Q: What chemical problem does this site on a Solimonas oxidoreductase pose for a minibinder?

A: It mixes oily side chains with arginines and glutamines, so a binder has to cover nonpolar surface without stranding the polar groups beside it. The structures and binding effects here all come from computation, not measurement.

Q: The target sequence is: MPENPMPRQLHRPRADGRLIRLVDGQPCLAADDWELLAPGASAGSRHPILHLASWALRPRGRACGLWMEPDDDVEAAAGCLDEAALVAVRFPSFRDARGLSVAHRLRRQHGWGGELRAVGDVLCGQLRQMRRCGFDSFALAAGQVPEAALKALAARGRPHSPQRSTP

The 89-residue starting binder is: MSEEEKLKELLKEMKEEVDEVEDELLSESGSNQEIMNEIFGINMYINYQIYILLDEEEKEESYEEKIEILKKLRKRLEKLKKELEEEKQ

Would the F40M variant, in the binder's second helix, bind better or worse than this starting design?

A: Far worse, by prediction. Phe40 rests against target Leu100, Ser101 and Cys133. Methionine loses Ser101, the binder shifts, and its backbone hydrogen bonds to target His104, Arg108 and Gln109 disappear. A rigid ring probably seats the helix better than a flexible chain.

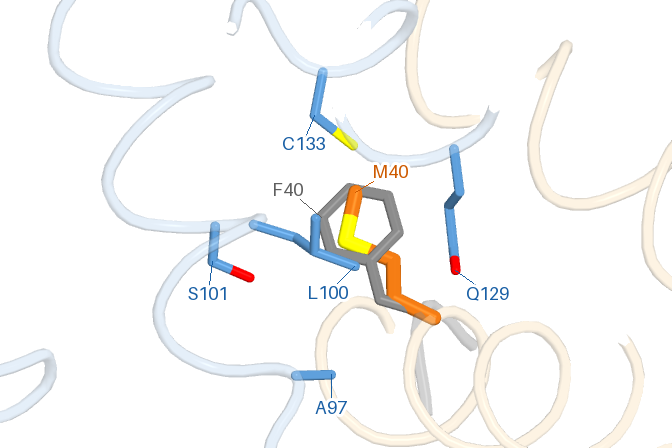
F40M beside target Leu100, Ser101 and Cys133, with the old side chain gray, the new one orange and target residues blue. Throughout, dashed lines are the polar contacts of just the one model drawn; the description keeps to bonds found in a majority of the models.

Q: Is Y48I, further along that helix, an upgrade?

A: No, it is a large predicted downgrade. Tyr48 lies against target Phe94 and Leu123, whereas isoleucine ends up by Gln129 and Cys133 in a different binding pose. That patch may prefer a flat ring to a branched side chain.

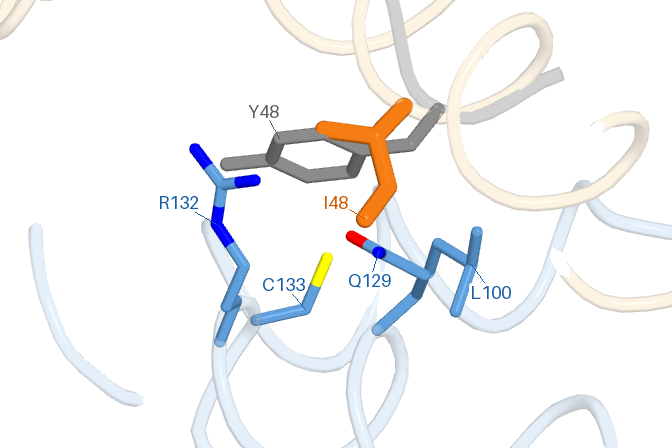
Y48I near target Gln129 and Cys133, with the old binder overlaid on the new pose.

Q: Does L26I, in the first helix, weaken or strengthen the association?

A: It is expected to weaken it. Leu26 touches target His104, Arg132 and Cys133, and its backbone hydrogen-bonds to Arg108. Isoleucine keeps only Arg132, presumably because branching nearer the backbone puts the same bulk in a less useful place.

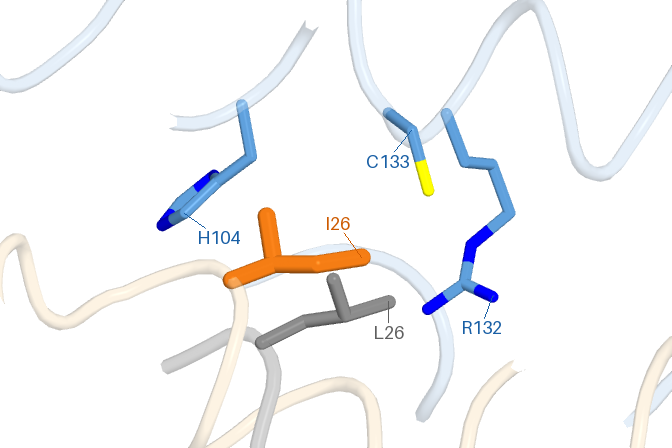
L26I with target His104, Arg132 and Cys133.

Q: Is the N47T variant, in the second helix, worse at binding than the current lead?

A: Yes, it is modelled as worse. Asn47 hydrogen-bonds to target Gln129, while threonine only grazes Gly125 and Gln126. Nearby, binder Met44 gains target Asp96 but loses Phe91 and its bond to Gln126, and binder Tyr48 loses Leu123. Threonine's branch may disturb the neighbouring packing.

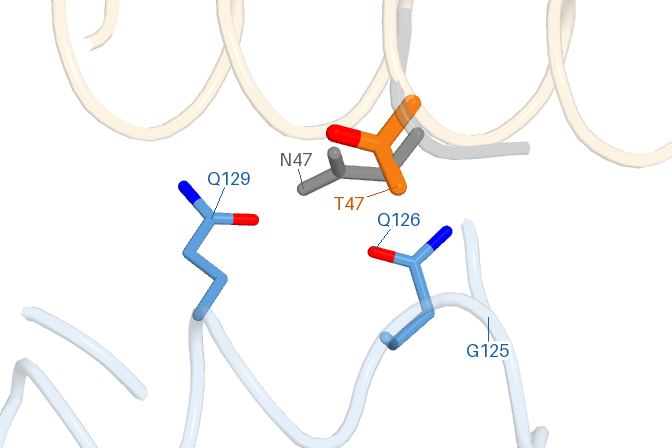
N47T with target Gly125, Gln126 and Gln129.

Q: Does M44F, in the same helix, outperform the current lead?

A: Yes, it does in the predictions, and it becomes the lead. Met44 sits among target Phe91, Phe94, Arg95, Ala97, Leu100 and Gln126. Phenylalanine keeps them all, adds Asp96, Gln129 and Met130, and gains a backbone bond to Gln129. The ring seems to fill this largely oily pocket more completely, outweighing lost bonds to target Arg108 and Gln109.

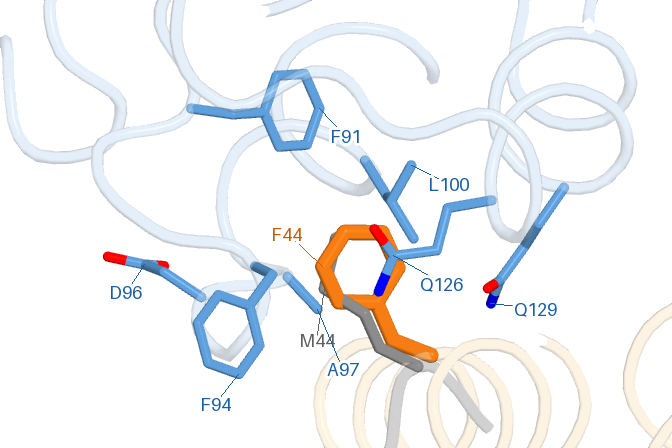
M44F among target Phe91, Phe94, Ala97 and Leu100.

Q: Were the binder to carry D19W in its first helix, how would it fare?

A: Its predicted binding is far worse than the current lead's. Asp19 forms a salt bridge with target Arg132. Tryptophan instead meets Arg95, in a different pose. The lost charge, the added bulk or both could be responsible.

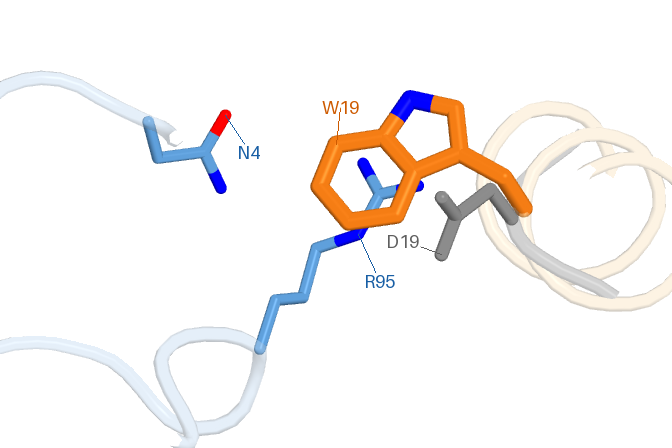
D19W near target Asn4 and Arg95, with the old binder overlaid on the new pose.

Q: Would L26G bind better or worse than the current lead?

A: Much worse, as computed. Glycine keeps the backbone bond to target Arg108 but gives up leucine's packing on His104, Arg132 and Cys133, and it may loosen the helix too. Together with the isoleucine variant, this suggests that both size and shape matter here.

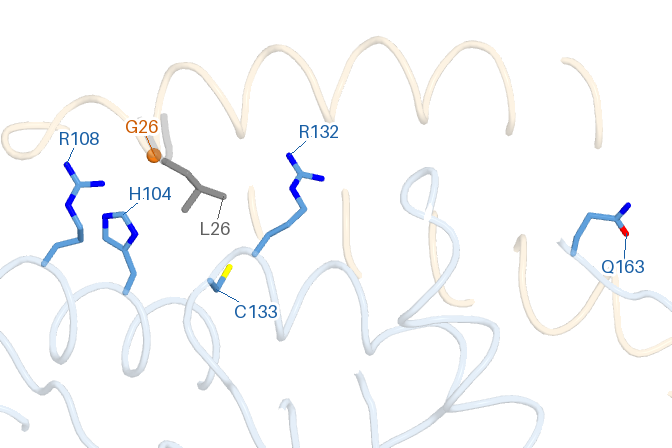
L26G with target His104, Arg108, Arg132 and Cys133.

Q: Is Q33V, in the second helix, an upgrade?

A: Yes, a predicted upgrade, and it joins M44F in the lead. Both glutamine and valine lean on target Arg105. Binder Ser27, Ser29 and Gly30 gain backbone bonds to target Arg108 and Gln109, though a few contacts go elsewhere, including binder Tyr51's bond to target Gln144. Compact valine may suit arginine's nonpolar stem and let the adjacent loop settle.

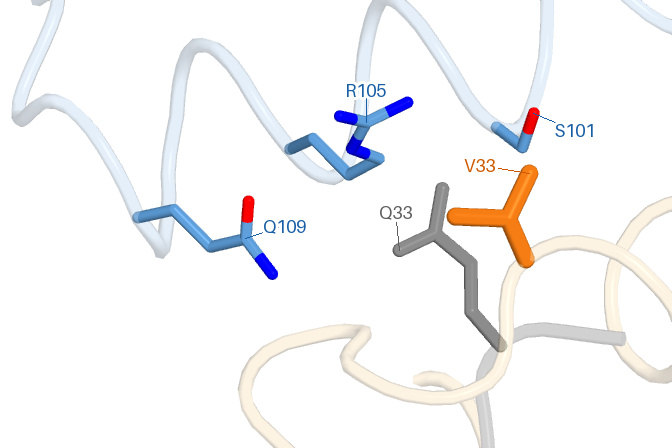
Q33V with target Ser101, Arg105 and Gln109.

Q: Does N37M, one turn further on, weaken or strengthen the association?

A: The prediction is that it weakens it. Asn37 touches target Arg98 and hydrogen-bonds to Ser101, which methionine merely brushes. Some packing appears elsewhere, but backbone bonds to target His104, Arg108 and Gln109 vanish. A short polar group seems the better partner for serine's hydroxyl.

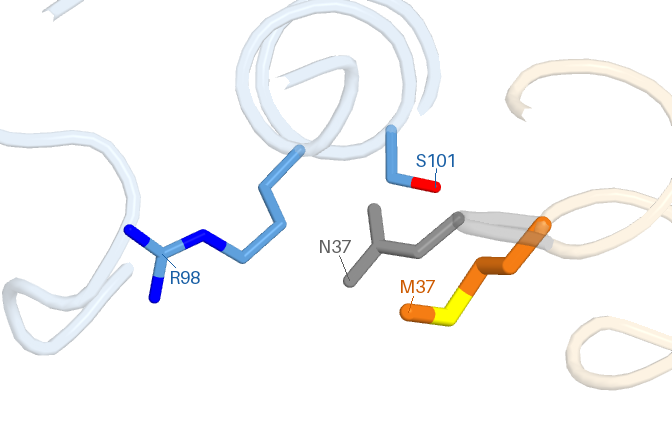
N37M with target Arg98 and Ser101.

Q: Is E28M, in the loop between those helices, worse at binding than the current lead?

A: No, they are predicted to be comparable, so the lead stays. Glu28 bonds to target His104 and Arg108 through its backbone, and methionine keeps the His104 bond. Reliance on the backbone may explain why the charge is dispensable.

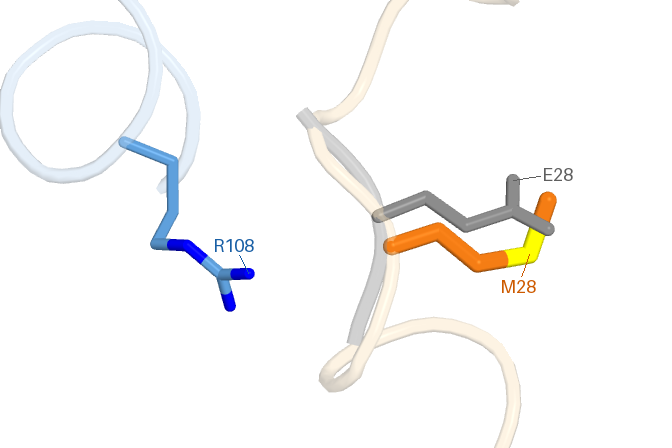
E28M beside target Arg108.

Q: Does L54D, in a loop after the second helix, outperform the current lead?

A: Yes, it is expected to, and it is carried forward. Neither leucine nor aspartate touches the target steadily, so direct contacts don't explain this. Binder Glu60 gains a salt bridge with target Arg95, and binder Tyr51 regains its bond to Gln144, perhaps because the loop rearranges.

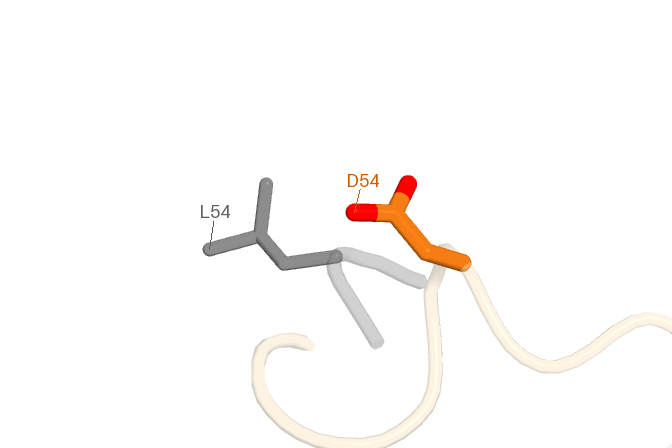
L54D, with the old binder overlaid on the new pose and no target residue close enough to draw.

Q: Were the binder to carry N47S, how would it fare?

A: Likely on par with the current lead in predicted binding, so Asn47 stays. Serine loses the hydrogen bond to target Gln129 and only skims that residue, Gly125 and Gln126. The bond therefore looks optional, and threonine's trouble may be its shape, although that variant comes from an earlier lead.

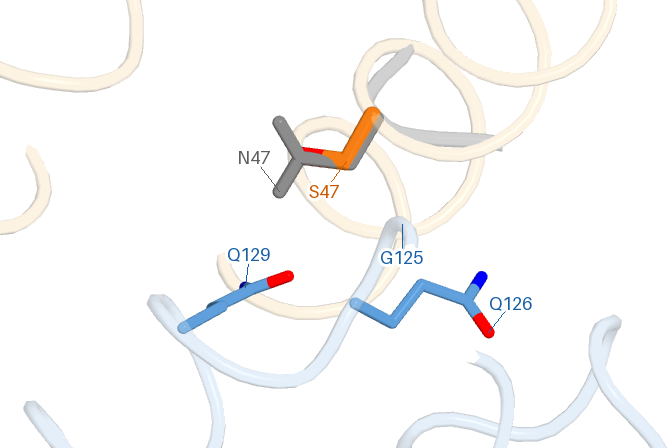
N47S with target Gly125, Gln126 and Gln129.

Q: Would Y48H bind better or worse than the current lead?

A: Neither; it is computed to be about the same, and is not kept. Histidine retains tyrosine's contact with target Phe94 and trades Leu123 for Gln126, while the binder's links to Gln144 and Arg95 drop out. Set against isoleucine, this points to a preference for a flat ring.

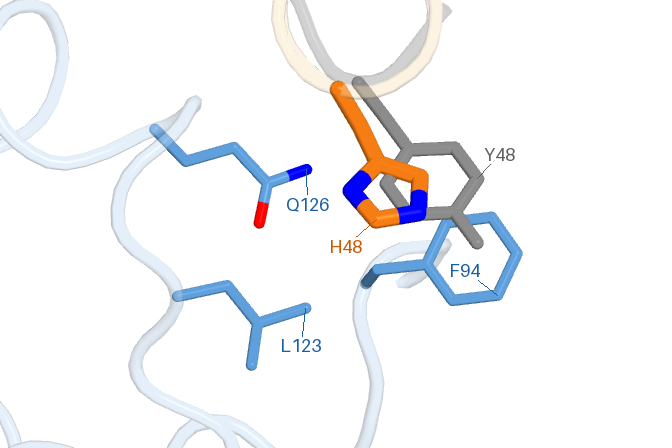
Y48H with target Phe94, Leu123 and Gln126.

Q: Is F40M an upgrade when made in the current lead?

A: No, it is again a large predicted downgrade. The binder shifts, and methionine lands on target Phe94 and Leu123, away from phenylalanine's place by Leu100, Ser101 and Cys133. Loop bonds to target His104 and Gln109 go as well. The other mutations apparently cannot make up for this ring.

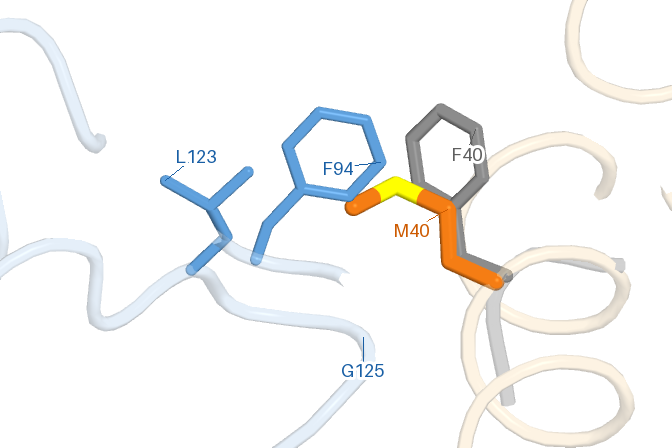
F40M near target Phe94 and Leu123, with the old binder overlaid on the new pose.

Q: Does S29D, in the loop between the first two helices, weaken or strengthen the association?

A: It is predicted to do neither, leaving the lead unchanged. Aspartate keeps serine's backbone bond to target Gln109 but loses its packing on Arg108. No salt bridge forms, so the added charge seems to go unused.

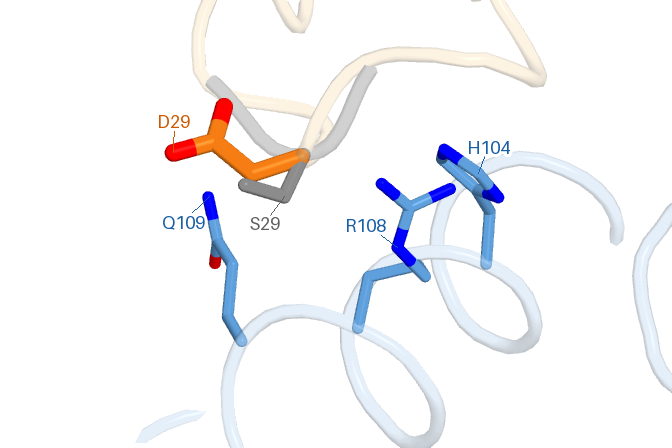
S29D with target His104, Arg108 and Gln109.

Q: Which design comes out best overall?

A: The one carrying Q33V, M44F and L54D, with a confidently modelled interface and far better predicted binding than the start. Its sequence is: MSEEEKLKELLKEMKEEVDEVEDELLSESGSNVEIMNEIFGINFYINYQIYILDDEEEKEESYEEKIEILKKLRKRLEKLKKELEEEKQ

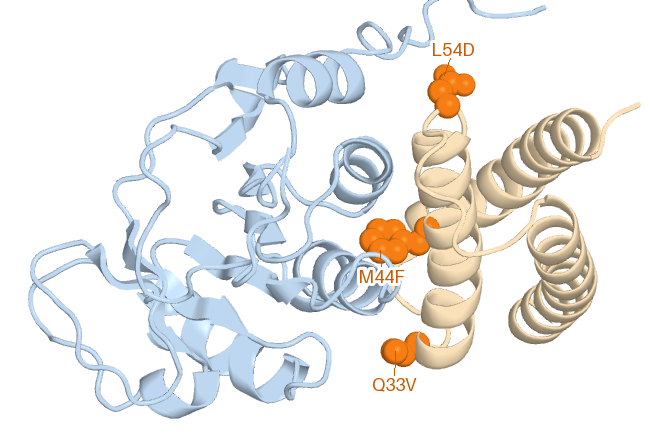
The final complex, with the target pale blue, the binder pale orange and the changed side chains as orange spheres.

Q: What does this target want from a binder?

A: The predictions favor an aromatic stripe along the binder's second helix: Phe40 against target Leu100 and Cys133, Phe44 in the pocket by target Phe91 and Phe94, and tyrosine or histidine at 48. Around it they favor binder Leu26 against target His104, Val33 against Arg105, and Asn37 bonded to Ser101. Acidic binder residues pair with the target's arginines, Asp23 with Arg132 and Glu60 with Arg95, and aspartate at 54 seems to help indirectly.

Binder positions 28 and 29 bond through the backbone and tolerate the mutations tried, while 47 accepts asparagine or serine. The predictions argue against methionine at 37 or 40, tryptophan at 19, glycine at 26, and side chains that branch next to the backbone at 26, 47 or 48.